Substitutions in a minibinder against a Chloroflexota response regulator

The target is a response regulator transcription factor from a Chloroflexota bacterium.

Target sequence: MRKARQEEEAVNQGRLEFKDLVIDLNERRVFHDSSEVLLTHTEFDLLAFLASNAGKVLSREKILNHVWGYEYPIETRVIDVHIRNLRRKIEQDPSHPFFILAVPGIGYRFTSAGKLG

Starting binder: SIVKEILKKLGPKDDKPKKAKLVVDVNGKEVPFFVEYYKKDNKIKIFIDVDDEKLDDKTVDELSKAFDKFLRQ

The two are predicted to dock like this:
Amino acid sequence: MRKARQEEEAVNQGRLEFKDLVIDLNERRVFHDSSEVLLTHTEFDLLAFLASNAGKVLSREKILNHVWGYEYPIETRVIDVHIRNLRRKIEQDPSHPFFILAVPGIGYRFTSAGKLG
Amino acid sequence: SIVKEILKKLGPKDDKPKKAKLVVDVNGKEVPFFVEYYKKDNKIKIFIDVDDEKLDDKTVDELSKAFDKFLRQ
């Protein structure tokens, strides 16, 4: 087993960095400007899914299925409510978000701008 | 899941939307959730009867917990 290379790849895959936001997927911790941001389990799962797919538009159905595990065509505002909570916790100005961007009529996208590494 | 159990309880198919109300307890608050099944579209709608964009942050935080409890159980 190539332990050193596997550890580096795991650290790179387990850590997402964007401008002043760091998401540690392995420890399930989030930091903004080096200060830890406390998230619920659902908030972390949602953030991690969006950030792991930075730059891609994720449909509401895809987000619902991934984060909440539902396979049915469900219309609900649960995603929007959790996005509002996330924005309040990680955005400098939640009314003009930098990280989590709405794609009207489709879903959400996490910024690829400011991604480090 | 609780959504699948709701669908089983909505009874025989007809042309009218099937509706159910479920109350979820979140930290001592009863939060009513409305489930509607639209046979023609094979679609489920789950909502609360408030405009969440006009609610304060504390209330939205409670709603997010209620949604999560409802959907994950």
């Amino acid at each position: 087993m190539r332990k050193a290379r596997q550890e580096e790849e795991a650290v790179n895959q387990g850590r997402l960095e964007f401008k002043d936001l760091v998401i540690d997927l392995n420890e399930r911790r989030v930091f903004h400007d080096s200060s830890e941001v406390l998230l619920t389990h659902t908030e972390f799962d949602l953030l991690a899914f969006l950030a792991s797919n930075a730059g891609k538009v994720l449909s509401r159905e895809k987000i619902l299925n991934h984060v909440w595990g539902y396979e049915y065509p469900i219309e609900t505002r649960v995603i929007d409510v959790h996005i509002r909570n996330l924005r309040r916790k990680i955005e400098q100005d939640p009314s003009h978000p930098f990280f989590i961007l709405a794609v009207p009529g489709i879903g959400y996208r996490f910024t690829s701008a400011g991604k480090l590494g | 899941s609780i959504v699948k159990e709701i669908l089983k309880k909505l009874g025989p198919k007809d042309d009218k939307p099937k509706k159910a109300k479920l109350v979820v307890d979140v930290n001592g608050k009863e939060v009513p959730f409305f489930v509607e099944y639209y046979k023609k579209d094979n679609k489920i709608k789950i909502f609360i009867d408030v405009d969440d964009e006009k609610l304060d942050d504390k209330t939205v935080d409670e709603l997010s917990k209620a949604f999560d409890k409802f959907l994950r159980q």

Every structure here is computed, and every binding outcome is a prediction drawn from those structures, not a measurement.

How does K4V+I46K+L71R alter the way the binder recognises the target? K4 rests on the target's Y72, I46 on its I74, and L71 on its W68, Y70 and V78. Predicted recognition is far worse than the starting design's, with no reliable placement of the binder. Charges at two hydrophobic contacts may be responsible.

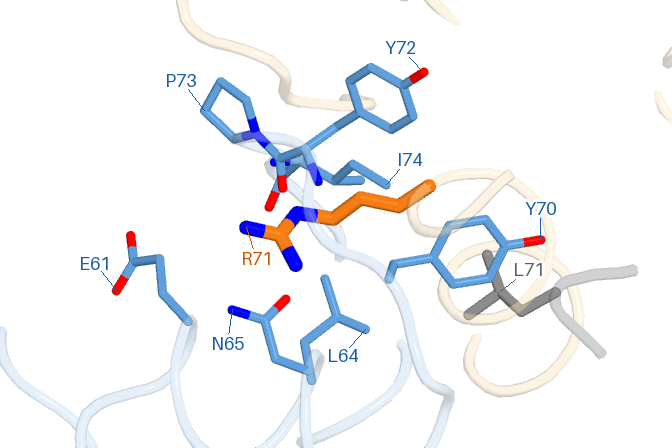
L71R overlaid on the earlier pose near the target's Y70, Y72 and I74, with the old side chain gray, the new one orange and target residues blue. Only one of the repeated predictions is pictured each time, with dashes for its possible hydrogen bonds; a bond that most other predictions lack is treated as absent in the text.

With S1P+E53V+D57S+R72Y, does the binder hold on any differently? S1 touches the target's Y70, while E53, D57 and R72 form salt bridges with its R77, R84/R88 and D45, respectively. Yes, its predicted hold is far weaker, and its position becomes uncertain. Losing those charge pairs together is a plausible cause.

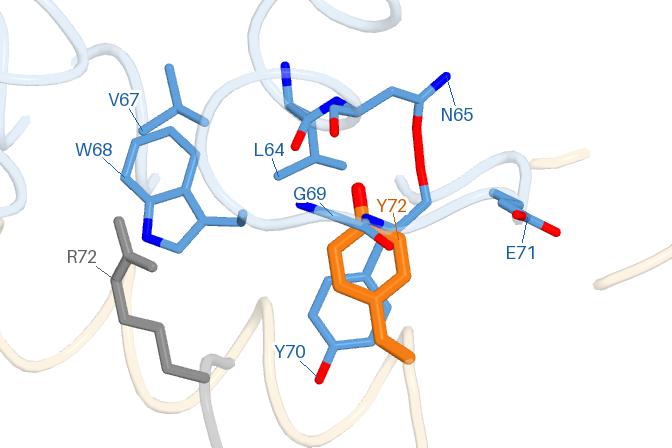
R72Y overlaid on the earlier pose near the target's V67, W68 and Y70.

What does L71K alone do to affinity? This leucine, in the binder's second helix, nestles against the target's W68, Y70 and V78. Predicted affinity falls sharply, and no convincing complex forms. This hydrophobic patch probably cannot accommodate a charged amine.

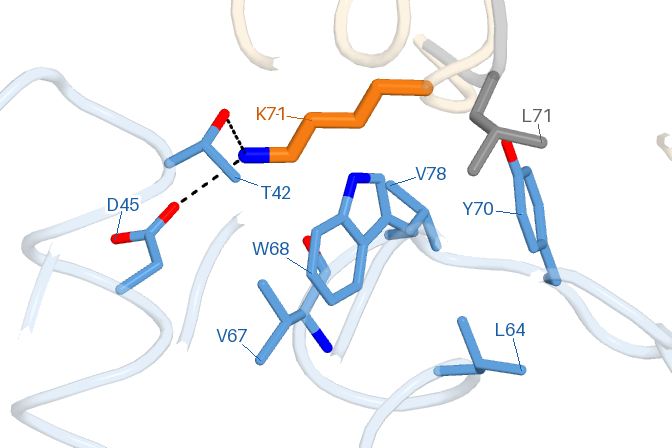
L71K with the target's W68, Y70 and V78.

Would dropping F67V+F70R+L71Q mean missing a better binder? F67 meets the target's V78, F70 grazes its Y70, and L71 fills the patch just described. No, predicted binding declines steeply, leaving no dependable arrangement. The helix likely needs the hydrophobic surface these substitutions remove.

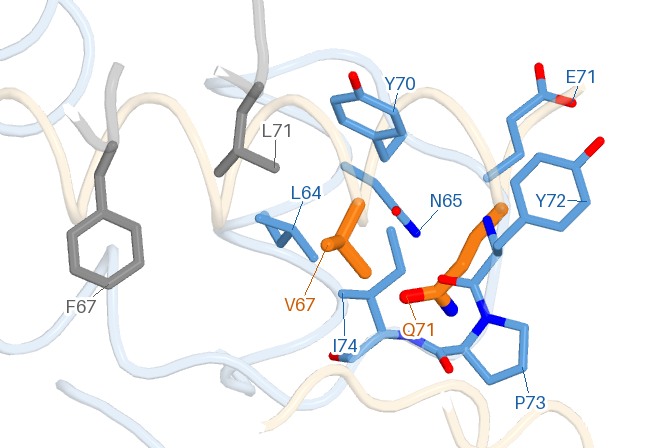
L71Q and F67V overlaid on the earlier pose near the target's Y70, Y72 and I74.

Should we keep or toss I46L+L55V+D61G+D68A? I46 lies along the target's I74 to T76, and L55's backbone bonds to its R84. D61 pairs with the target's R88, and D68 hydrogen-bonds to its T42 and W68. Toss it, as predicted binding is far worse and the docking unresolved. Deleting both carboxylates may matter, though no substitution is isolated.

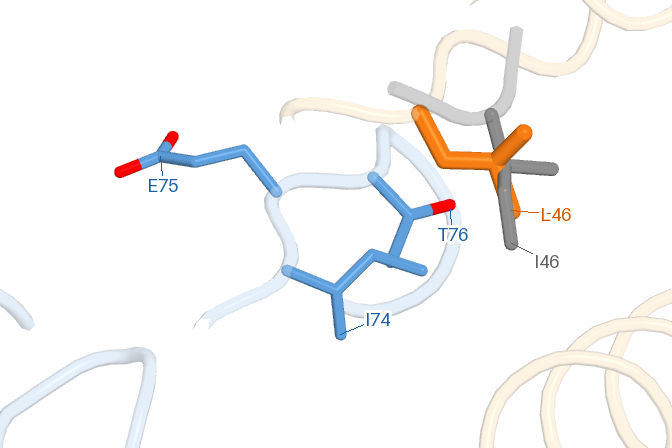
I46L with the target's I74, E75 and T76.

How does V60Y alter recognition? V60, in the second helix, leans on the target's R84. Predicted recognition is essentially unchanged. The tyrosine also reaches the target's V81, and its backbone bonds to N85, but the binder's E53 and L55 lose their links to the target's R77 and R84. Gains and losses may cancel.

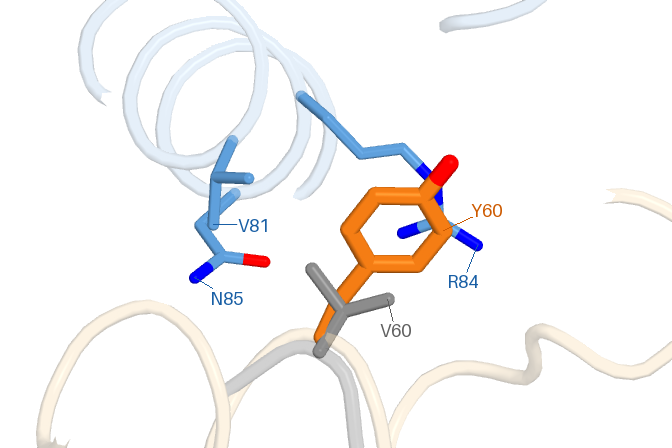
V60Y with the target's V81, R84 and N85.

If we swap in V3L, does the binder hold on differently? V3, in the first helix, touches the target's Y70. Not really, the modelled hold is about the same. Leucine makes the same contact, so either side chain seems adequate. The binder's E53 again loses its salt bridge without evident cost.

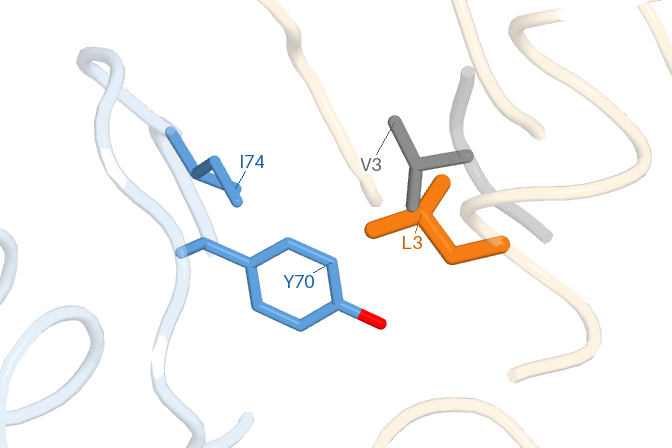
V3L with the target's Y70 and I74.

What does K45Y+I46T+D52I+D68T do to affinity? K45 brushes the target's E75, I46 covers its I74, D52 pairs with its R77, and D68 bonds to its T42 and W68. Expected affinity drops greatly, and the binder finds no clear seat. Losing two acids and a hydrophobic contact could each contribute.

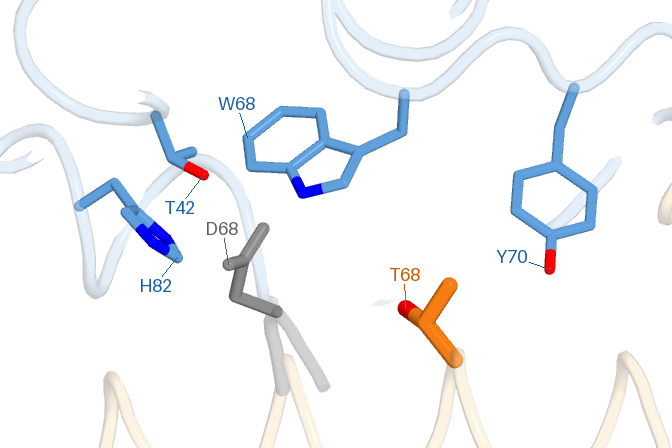
D68T overlaid on the earlier pose near the target's T42, W68 and H82.

Would skipping D52E+S64G+R72K mean missing a better binder? D52 pairs with the target's R77, S64 contacts its H82 and N85, and R72 engages its T42, D45, V67 and W68. Yes, this variant is predicted to bind better, and it replaces the starting design as the running best. E52 preserves the salt bridge, G64's backbone bonds to the target's H82, and K72 retains T42 and W68 but loses D45 and V67. The binder's V60 and L63 gain contacts with the target's N85 and V81. Glycine may let the helix sit closer, but the credit belongs to all three together.

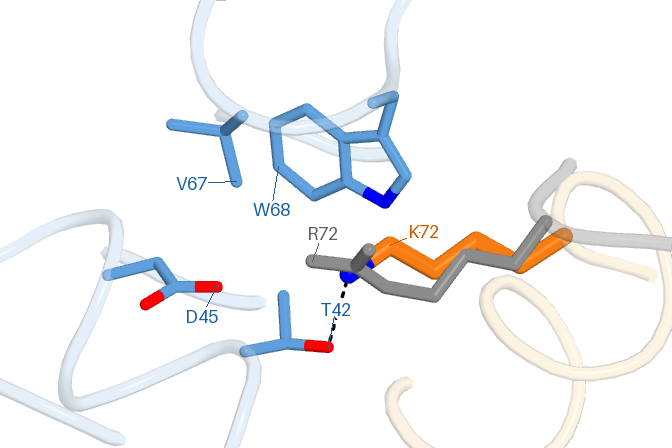
R72K with the target's T42, D45, V67 and W68.

Is F67M one to keep or toss? In the running best, F67 covers the target's V78 and V81. Either would do, since predicted binding barely moves, and phenylalanine stays. Methionine covers both valines too, suggesting that a ring is not essential.

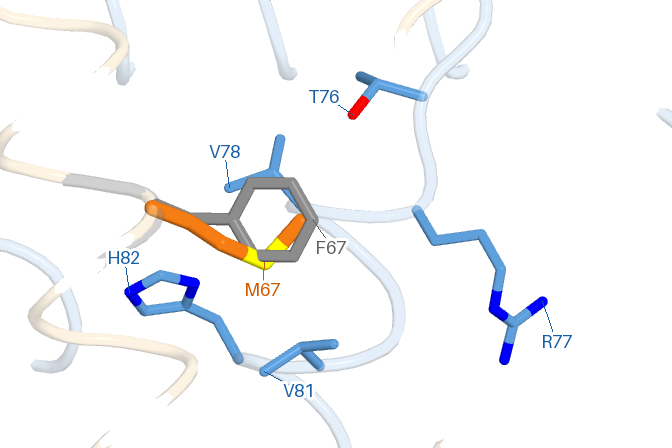
F67M with the target's V78, V81 and H82.

How does V3L+K19R+V60Q+L71F alter recognition? V3 touches the target's Y70, K19 has no stable partner, V60 meets the target's R84 and N85, and L71 occupies its hydrophobic patch. Modelled recognition is about the same, so none is carried forward. Q60 adds a hydrogen bond to the target's R84, while the backbones of the binder's E52 and L55 lose theirs. F71 keeps only its backbone bond to the target's Y70, and the binder's F67 gains contact with W68. Position 71 may tolerate phenylalanine because it remains nonpolar.

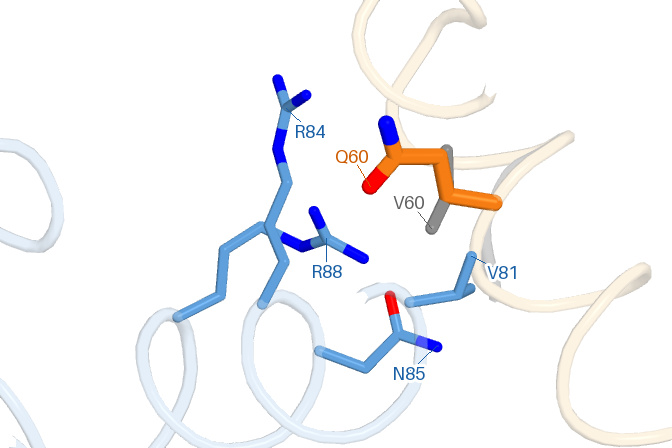
V60Q with the target's V81, R84, N85 and R88.

Does K43Q change the binder's hold? K43, in the third strand, forms a salt bridge with the target's E75. Not really, the predicted hold is much as before. Glutamine only skims the target's P73 and E75, so this charge pair looks dispensable.

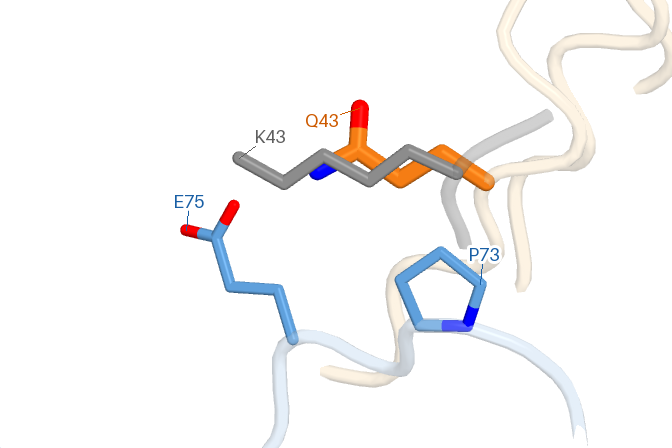
K43Q with the target's P73 and E75.

What does V3A+L55V+D68S do to affinity? V3 touches the target's Y70, L55's backbone bonds to its R84, and D68 now bonds to its T42, W68 and H82. Predicted affinity is much lower, with no trustworthy complex. Serine probably cannot sustain the aspartate's network, although the other substitutions may share the blame.

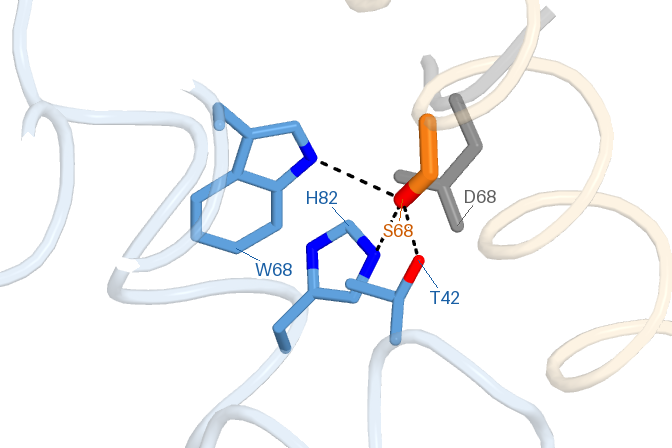
D68S with the target's T42, W68 and H82.

Would leaving out F67Y mean missing a better binder? F67 sits over the target's V78 and V81. Yes, it is predicted to bind better and becomes the running best. Tyrosine covers the same valines, and the binder's I46 loses a backbone bond to the target's T76. These contacts do not explain the gain.

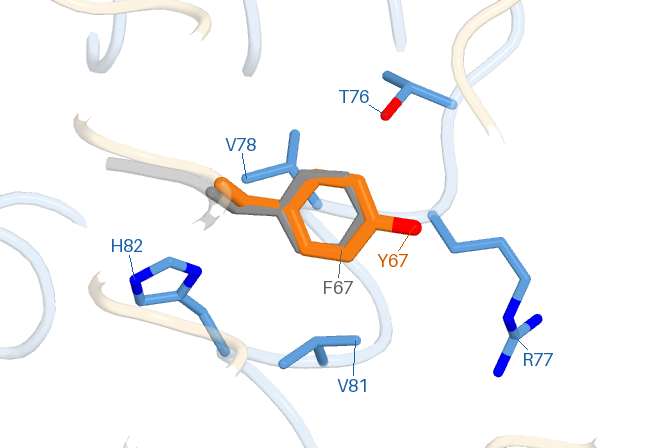
F67Y with the target's T76, R77, V78, V81 and H82.

Do we keep or toss E53L? E53, in a binder loop, pairs with the target's R77 in the running best. Toss it, because predicted binding worsens greatly and the placement becomes unreliable. Earlier variants lost this salt bridge harmlessly while keeping the glutamate, so the loop's overall charge or polarity may matter more than the pair itself.

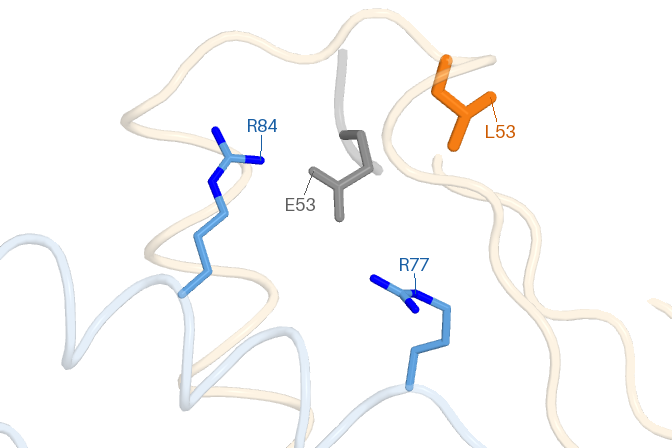
E53L overlaid on the earlier pose near the target's R77 and R84.

How does K45T+E52K+D68Y alter recognition? K45 lies against the target's E75, E52 pairs with its R77, and D68 bonds to its T42, W68 and H82. Predicted recognition deteriorates badly, with no settled binding mode. Lysine would likely repel the target's arginines, and tyrosine could crowd the aspartate's site.

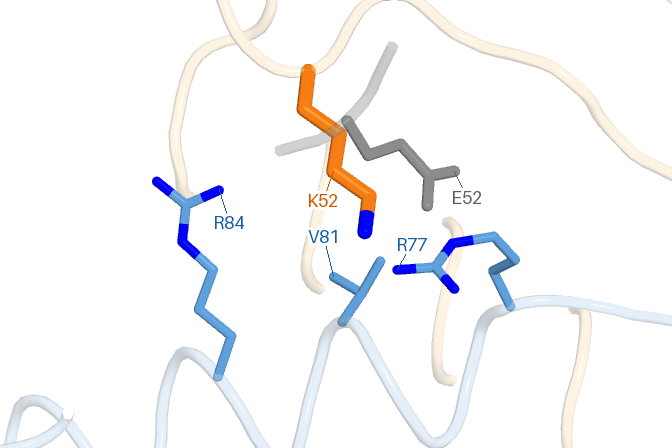
E52K overlaid on the earlier pose near the target's R77, V81 and R84.

With N42D+K45V+D56T+Y67H, does the binder hold on differently? N42 and D56 graze the target's P73 and R84, K45 meets its E75, and Y67 covers its V78 and V81. Yes, the computed hold is far weaker and the fit uncertain. Histidine may be too polar for the valines, but it is not tested alone.

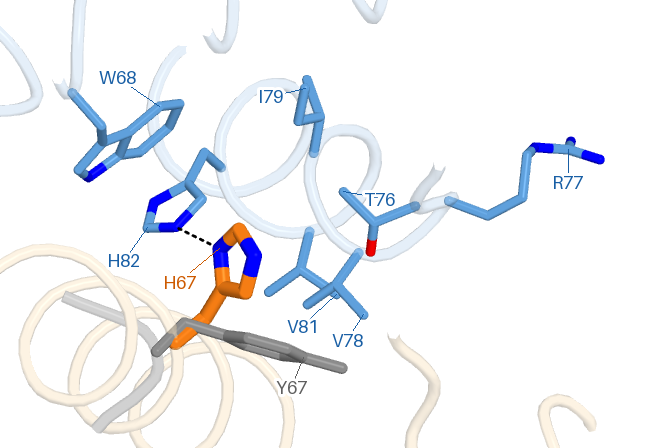
Y67H with the target's W68, V78, V81 and H82.

What does S1W+V3Y+D57W do to affinity? S1 and V3 contact the target's Y70, while D57 pairs with its R84 and leans on R88. Predicted affinity plunges, and no credible complex emerges. The bulky rings may crowd the interface, and another acid facing the target's arginines is gone.

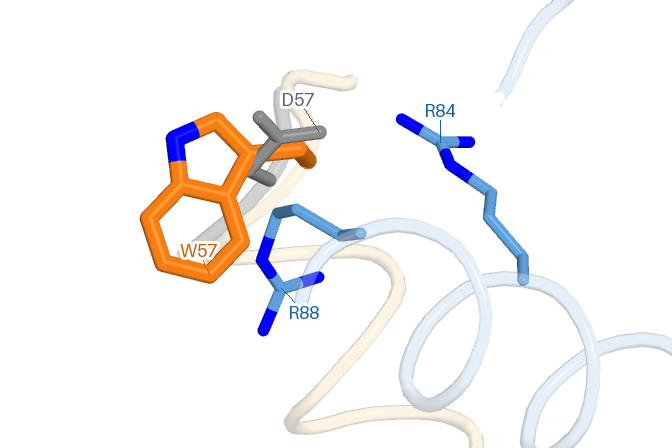
D57W overlaid on the earlier pose near the target's R84 and R88.

Would dropping V3L+K16E+V60M+K69R mean missing a better binder? V3 touches the target's Y70 and V60 its R84 and N85, while K16 and K69 have no lasting target contacts. Yes, predicted binding improves, making this the running best. L3 keeps its contact, E16 and R69 still have none, and M60 extends to the target's V81. The binder's D57 shifts its salt bridge from the target's R84 to R88, and Q73 now meets the target's Y70. Methionine's reach may help, but tyrosine also reached V81 without benefit, so the cause remains open.

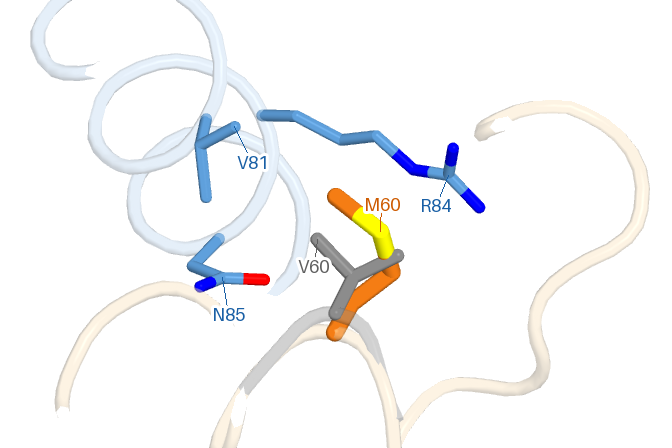
V60M with the target's V81, R84 and N85.

The best design overall carries V3L+K16E+D52E+V60M+S64G+F67Y+K69R+R72K. It is predicted to bind far better than the start, with a confidently modelled interface.

Final binder: SILKEILKKLGPKDDEPKKAKLVVDVNGKEVPFFVEYYKKDNKIKIFIDVDEEKLDDKTMDELGKAYDRFLKQ

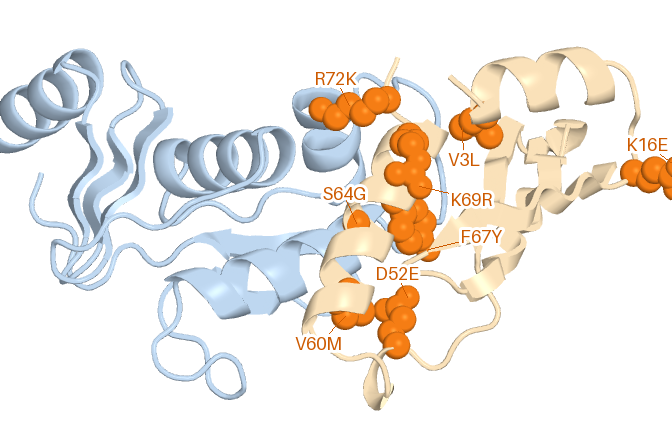
The final complex, with the target pale blue, the binder pale orange and side chains that differ from the start as orange spheres.

The predictions favor a binder whose I44 and I46 pair their backbones with the target's P73 to E75 stretch and cover its I74. They favor a largely hydrophobic helix face, with tyrosine at 67 over the target's V78 and V81, L63 beside it, and leucine or phenylalanine at 71 near the target's Y70. Binder position 60 accepts varied side chains, and methionine there and glycine at 64 each belong to an improved combination.

Around that core, the predictions favor acids at binder positions 52, 53, 57 and 61, near the target's R77, R84 and R88, and aspartate at 68 for its T42, W68 and H82. They disfavor lysine at 71 and leucine at 53, each damaging alone. Replacing the binder's I46, D57 or D68, or removing the acid at 52, also looks risky, though that evidence comes only from combined substitutions.